Target: Endonuclease, from Ignavibacteriota
Target sequence: MFTVYAIKSISHKFIYVGMTTDLNERLHQHNFSFNKSTKPFKPFRLIYTEEFESSIKARIREKQLKTGVGKDFLYSLIEEG
Starting nanobody binder: EVQLQASGGGLVQAGGSLRLSCAASGRTSGVYNMAWFRQAPGKEREFVTAINLILGLTSYTDSVKGRFTISRDNAKNTVYLEMNSLKPEDTAVYYCATATKKVNLRLLVRSPDAYWGQGTQVTVSS

Computed backbone of the complex, before any changes:
Amino acid sequence: MFTVYAIKSISHKFIYVGMTTDLNERLHQHNFSFNKSTKPFKPFRLIYTEEFESSIKARIREKQLKTGVGKDFLYSLIEEG
Amino acid sequence: EVQLQASGGGLVQAGGSLRLSCAASGRTSGVYNMAWFRQAPGKEREFVTAINLILGLTSYTDSVKGRFTISRDNAKNTVYLEMNSLKPEDTAVYYCATATKKVNLRLLVRSPDAYWGQGTQVTVSS
């Protein structure tokens, strides 16, 4: 199972789109990693998931979500408050 | 300017299925997303699902994920909601909605830019 996901920075206008086989571990890494370049964007919350049996189909969806149209759609789904 | 027609509601027993349709007409240029909302008796209208008409990207509220599937037929300017494994808690009037501006699709109830179809009743008996 491949999961295409999107996370939104709680404090910044920033969306990251990714693909993983272990969503819980990957979310933990995003929120608690030592990567200093992402530190100002933590914490993140999950705003989108979609599961695929095929890594090829998952990669295609990941790329669609990274486009301007895809990110506009993701931003249109963000709950506030 | 945009008109939405929702249809396909009915009475079904728990575990059953229904398919709703939402046909768009009028000035549909700028309609890039379509959403379904529902309103149970005594409750506020709530977001169910949305689809992006350009790329077919979808999103679902947690309570319907895996049971409901939204789809599109751009040639007919129509969006469908296939509802499977229906539960009594799914009983509601279902509305389709859109906007021609960039807006938060989950918050269309609050948006002055939203266009709404008339509702279609879905009743799931136990």

Every structure and every binding outcome here is computed, with the outcomes resting on how predicted interfaces are judged; nothing is measured.

### Step 1: N52Q, L57M and V103F

What happens when the binder takes N52Q and L57M in CDR2 together with V103F in CDR3?

Result: The combination is predicted to be deleterious, so the parent stays as it is. In the parent, N52 packs against the target's F73, L57 covers Q64, L65 and F73, and V103 only grazes S76. The model gives no reliable placement for the new side chains. All three changes are modest in character, and the contacts cannot say which one does the harm.

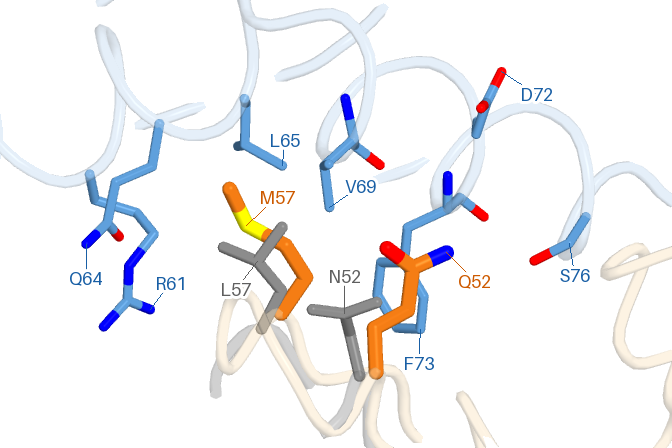
Binder substitutions N52Q and L57M near target residues Q64, L65, V69 and F73, with old side chains gray, new ones orange and the target's residues blue. Dashes in these pictures mark polar contacts in a single prediction; only those that persist from model to model count as bonds in the text.

### Step 2: N52Q

Is N52Q, in CDR2, tolerated on its own?

Result: No; the modelled interaction gets much weaker, and N52 is kept. This residue packs on the target's F73 in the parent, while Q52 has no trustworthy position in the model. Glutamine keeps the amide and adds length, so a plausible inference is that the longer side chain fits poorly in these surroundings.

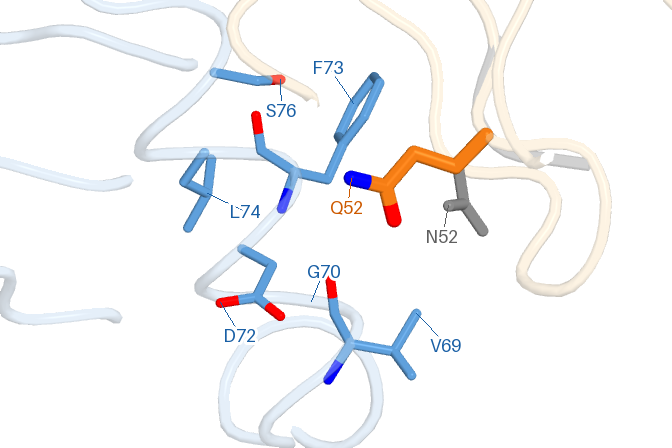
Binder substitution N52Q, modelled on the parent's pose, near target residues V69, D72, F73 and S76.

### Step 3: T58G and R106M

How does the binder fare with T58G in CDR2 and R106M in CDR3?

Result: This pair is computed to be highly unfavorable, and neither substitution is carried forward. The parent's T58 makes a hydrogen bond to the target's Y48 through its own backbone. R106 does more: it forms a salt bridge with E79, packs on L77 and E79, and its side chain hydrogen-bonds to the backbone of L77. Methionine has no charge to pair with E79, which probably contributes, although T58G is not separated from it.

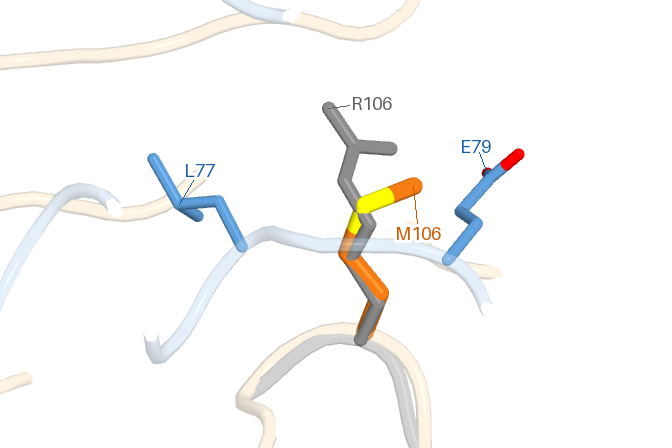
Binder substitution R106M, modelled on the parent's pose, near target residues L77 and E79.

### Step 4: I54D and V103T

Does it matter if I54D in CDR2 is combined with V103T in CDR3?

Result: Hardly; the pair is predicted to be neutral, and the parent is retained. I54 packs on the target's V69, whereas D54 only brushes it. T103 touches S76 as lightly as V103 does, and the binder's L105 loses its packing on F73. Charged aspartate likely suits nonpolar V69 less well than isoleucine, yet the overall prediction does not move.

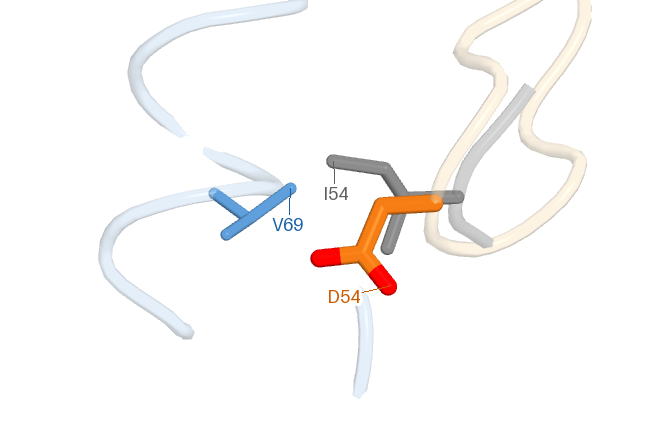
Binder substitution I54D near target residue V69.

### Step 5: I54E

What does I54E do alone at the same CDR2 position?

Result: It is predicted to be advantageous, and E54 becomes part of the new parent. The longer acidic side chain still packs on the target's V69, as I54 does. Elsewhere, the binder's L105 loses its packing on F73. The listed contacts therefore show no new partner for the charge and do not explain the gain.

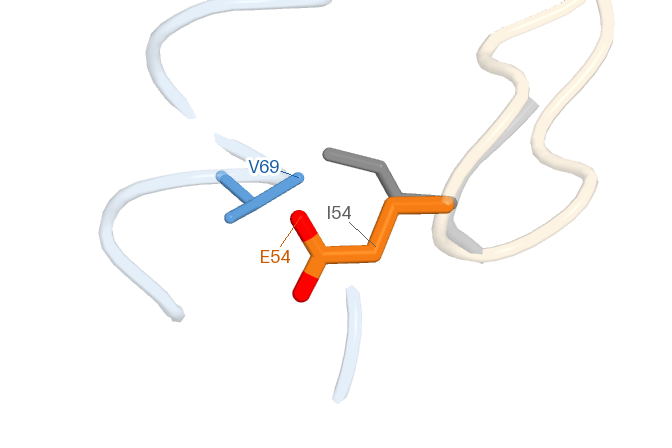
Binder substitution I54E near target residue V69.

### Step 6: N52F, S59T and N104I

Can the new parent accept N52F and S59T in CDR2 along with N104I in CDR3?

Result: The three together are predicted to be severely damaging, and the parent does not change. N52 packs on the target's F73, S59 on F73 and L77, and the N104 side chain hydrogen-bonds to the backbone of I78. None of the replacements is placed with confidence. Isoleucine's side chain cannot hydrogen-bond, so losing that link to I78 is one likely cost among three untested separately.

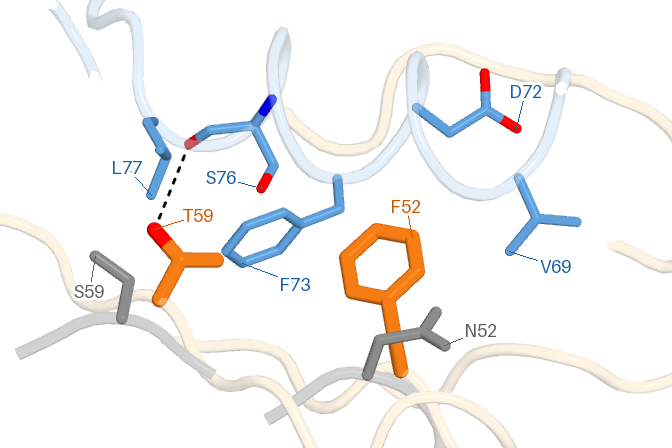
Binder substitutions N52F and S59T near target residues V69, D72, F73 and L77.

### Step 7: L55I and V103N

Would L55I in CDR2 and V103N in CDR3 improve the parent?

Result: The modelled interaction gets weaker, and both substitutions are dropped. I55 still packs on the target's V69, and N103 still only skims S76. The salt bridge to D72 passes from the binder's K102 to its K101, while L105 regains packing on F73. With contacts both lost and gained, this picture does not account for the decline.

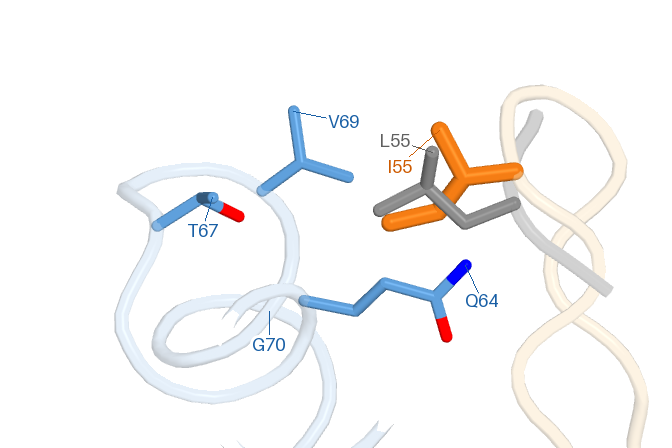
Binder substitution L55I near target residues Q64, T67, V69 and G70.

### Step 8: N52W and N104Y

What if two large aromatics enter, N52W in CDR2 and N104Y in CDR3?

Result: They are computed to be unfavorable, so the parent remains. W52 packs on the target's D72, F73 and S76 and hydrogen-bonds to D72. Y104 packs on D72 and Y75 but gives up N104's hydrogen bond to the backbone of I78. The whole pose shifts: the binder's Y32, N33 and L55 gain contacts, while E54 loses V69, L57 loses L65 and S59 loses F73. The bulk of the aromatics may force this exchange, which the prediction does not reward.

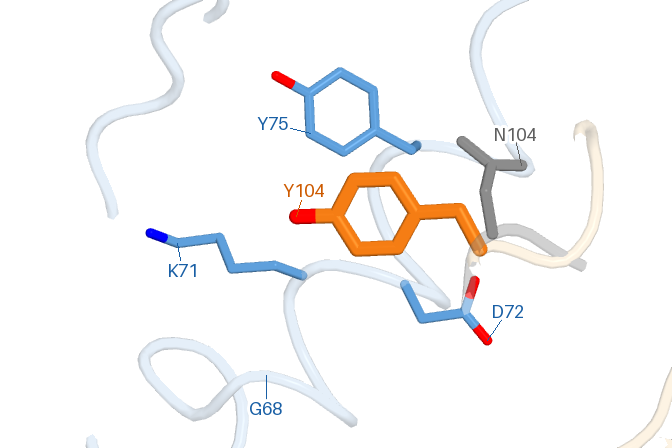
Binder substitution N104Y, with the old binder laid onto the new pose, near target residues D72 and Y75.

### Step 9: T58P and N104S

Are T58P in CDR2 and N104S in CDR3 accepted together?

Result: Far from it: the pair is predicted to be strongly deleterious and is not kept. In this parent T58 makes only slight contact with the target's Y48 and F73, while N104 hydrogen-bonds through its side chain to the backbone of I78. Serine is polar too, but shorter, so it may not reach as well. Neither new residue is placed reliably, and the effect of T58P alone stays unknown.

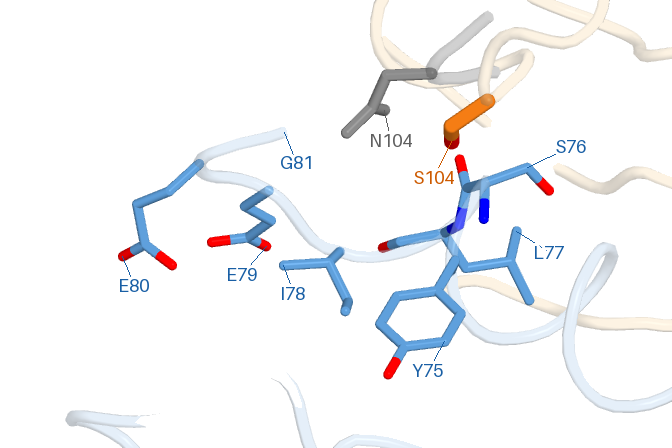
Binder substitution N104S, modelled on the parent's pose, near target residues L77, I78 and E79.

### Step 10: N52Q, T58P and S59M

What is the effect of three CDR2 substitutions at once, N52Q, T58P and S59M?

Result: The set is predicted to be beneficial, and all three enter the new parent. Q52 packs on the target's V69 as well as F73. P58 packs on R61 and makes a backbone hydrogen bond to Y48. M59 keeps F73 and L77 and adds Y48, consistent with a longer, nonpolar side chain covering more surface. L105 regains F73, though E54 loses its packing on V69 and K102 its packing on D72. The gain belongs to the set, since no variant divides it.

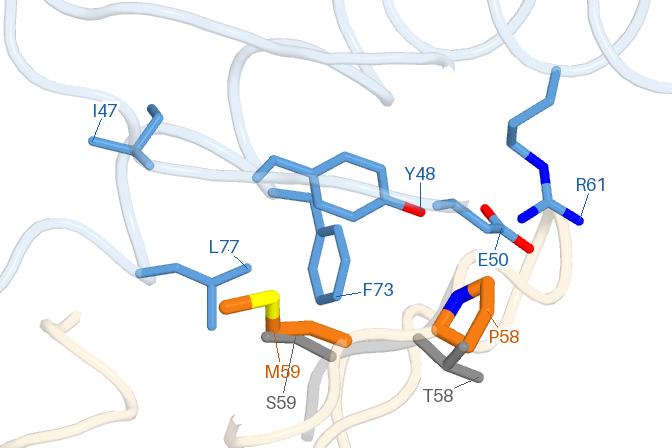
Binder substitutions T58P and S59M near target residues Y48, E50, R61, F73 and L77.

### Step 11: L57I

Can isoleucine stand in for leucine at CDR2 position 57?

Result: Alone, L57I is predicted to be very damaging, and L57 stays. The parent's leucine packs on the target's R61, Q64 and F73; the isoleucine has no dependable placement. Both side chains are nonpolar and equal in size, so only their shape differs, and the contacts do not explain so large a drop.

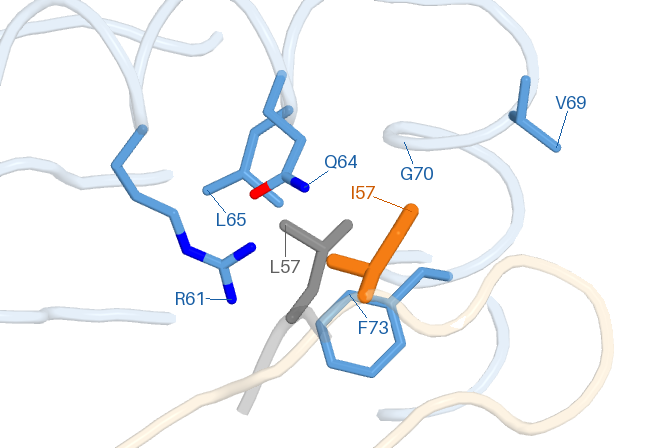
Binder substitution L57I near target residues R61, Q64, L65 and F73.

### Step 12: G56V, K102R and L105M

How do G56V in CDR2 and K102R and L105M in CDR3 perform together?

Result: The modelled interaction becomes far weaker, leaving the parent in place. G56 merely grazes the target's R61. K102 forms a salt bridge with D72, and L105 packs on F73, S76 and L77 while pairing backbone to backbone with S76. Arginine keeps the positive charge and methionine stays nonpolar, so loss of chemical type is not an obvious cause. The trio leaves the source of the damage open.

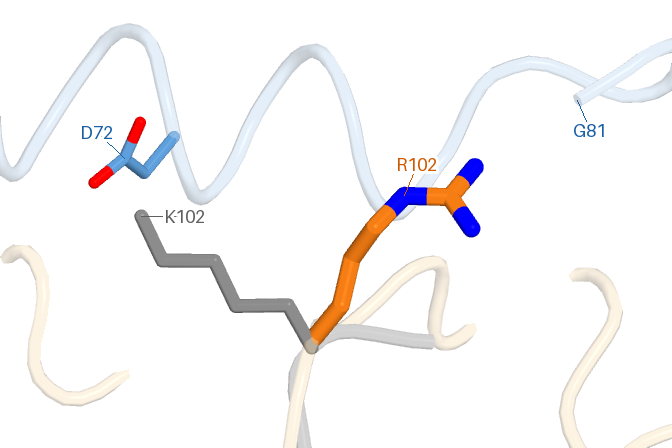
Binder substitution K102R, modelled on the parent's pose, near target residue D72.

### Step 13: E54P and L55Y

Do the neighboring CDR2 substitutions E54P and L55Y help?

Result: They are computed to be strongly unfavorable, and neither is adopted. E54 only skims the target's V69 in this parent, but L55 packs on it. The model places neither replacement with confidence. Proline's rigidity or tyrosine's bulk could disturb the loop, and the pair does not show which matters.

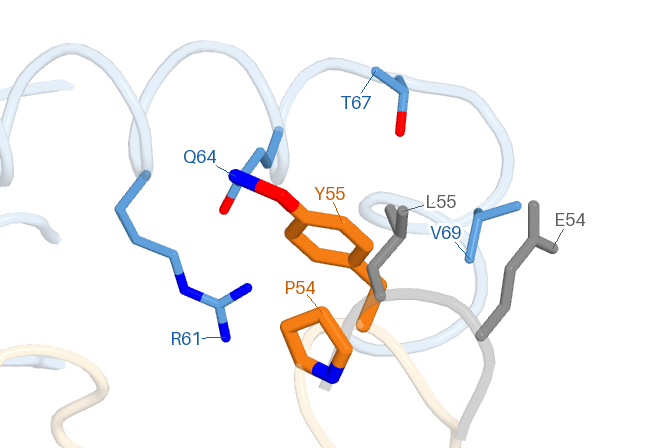
Binder substitutions E54P and L55Y near target residues R61, Q64, T67 and V69.

### Step 14: L57I and L107R

Does L57I behave differently when L107R in CDR3 accompanies it?

Result: Yes; the pair is predicted to be favorable, and both substitutions join the parent. I57 packs on the target's R61, Q64, L65 and F73, and the binder's N33 gains packing on F73. L107 has no steady contact, while R107 comes only lightly near E80. Opposite charges there may help, but so slight a contact is weak evidence. L57I fails alone on this same parent, so the benefit depends on the combination; L107R alone is untested.

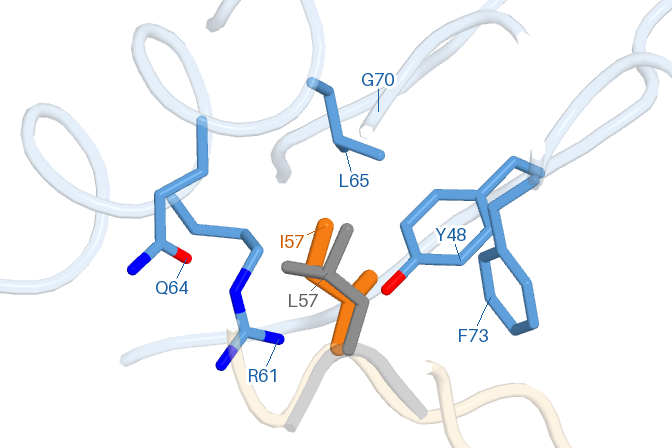
Binder substitution L57I near target residues Y48, R61, Q64, L65 and F73.

### Step 15: N33S, L105E and R106K

What follows from N33S in CDR1 with L105E and R106K in CDR3?

Result: A large loss is predicted, and the parent is unchanged. N33 packs on the target's F73. L105 packs on F73, S76 and L77, and R106 bonds with L77 and E79. Placing a charged glutamate where leucine meets nonpolar F73 and L77 is a likely problem. Lysine preserves R106's positive charge, but its separate effect, like that of N33S, is hidden.

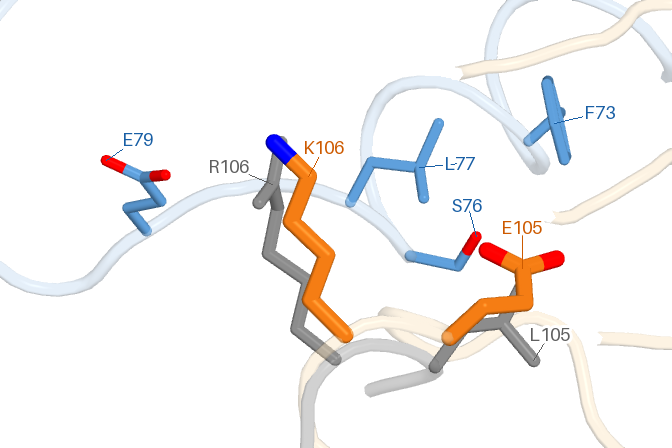
Binder substitutions L105E and R106K, modelled on the parent's pose, near target residues F73, S76, L77 and E79.

### Step 16: E54D and P58I

Can CDR2 take E54D and P58I together?

Result: The pair is predicted to be highly damaging, so E54 and P58 remain. E54 touches the target's V69 only lightly; P58 packs on E50 and makes a backbone hydrogen bond to Y48. Aspartate retains the acid but is shorter, and isoleucine lacks proline's rigid ring. Losing that rigidity may matter, though the two effects are not separated.

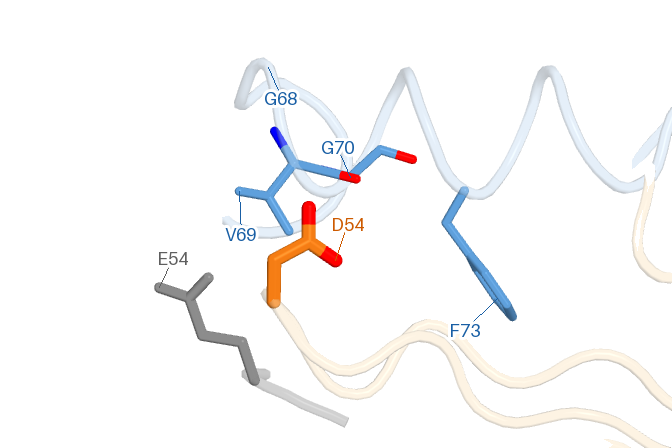
Binder substitution E54D, modelled on the parent's pose, near target residues V69, G70 and F73.

### Step 17: L55P and G56Y

What happens with L55P and G56Y, side by side in CDR2?

Result: The modelled interaction weakens greatly, and the parent is kept. L55 packs on the target's Q64 and V69, while G56 barely meets R61. Neither new residue has a credible placement. Replacing the smallest residue with bulky tyrosine may crowd the loop, but L55P could be equally responsible.

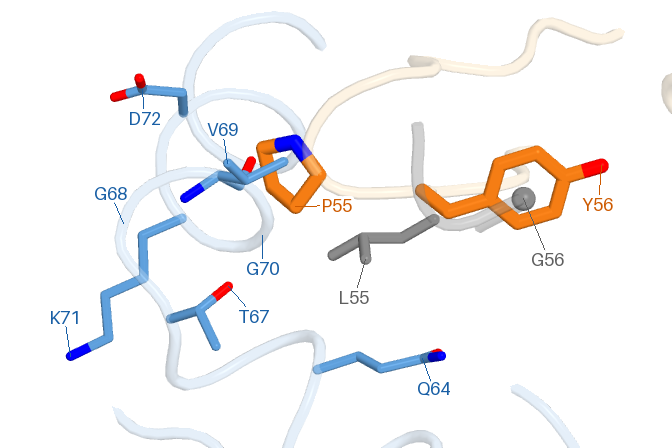
Binder substitutions L55P and G56Y, modelled on the parent's pose, near target residues Q64, V69, G70 and D72.

### The best design

The parent after step 14 is the best overall, predicted to be far better than the start. It carries N52Q, I54E, L57I, T58P, S59M and L107R.

Final binder: EVQLQASGGGLVQAGGSLRLSCAASGRTSGVYNMAWFRQAPGKEREFVTAIQLELGIPMYTDSVKGRFTISRDNAKNTVYLEMNSLKPEDTAVYYCATATKKVNLRRLVRSPDAYWGQGTQVTVSS

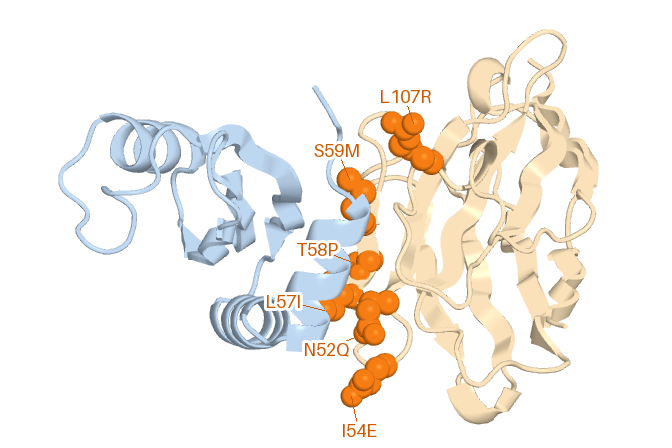
The whole final complex, with the target pale blue, the binder pale orange and the side chains that differ from the start shown as orange spheres.

### What this target wants from a binder

The predictions favor a nonpolar surface around the target's F73, with V69 and L77 beside it. Binder positions 55, 57, 59 and 105 supply it. L55 and L105 keep leucine throughout, and every replacement tried there fails, always in company. M59 and I57 succeed only within combinations, and I57 fails alone.

Around this patch, polar and charged contacts favor keeping K102 opposite D72, R106 opposite E79, and N104 on the backbone of I78. K65, never varied, hydrogen-bonds to T49. Changes at 102, 104 and 106 all accompany losses, but none is isolated.

In CDR2, E54 is the one substitution that helps alone. Q52 fails alone at the start yet belongs to the successful set with P58 and M59, so context matters. The predictions advise against bulk at G56, proline at 54 or 55, and charge at 105, with the caution that each was tried only alongside other substitutions.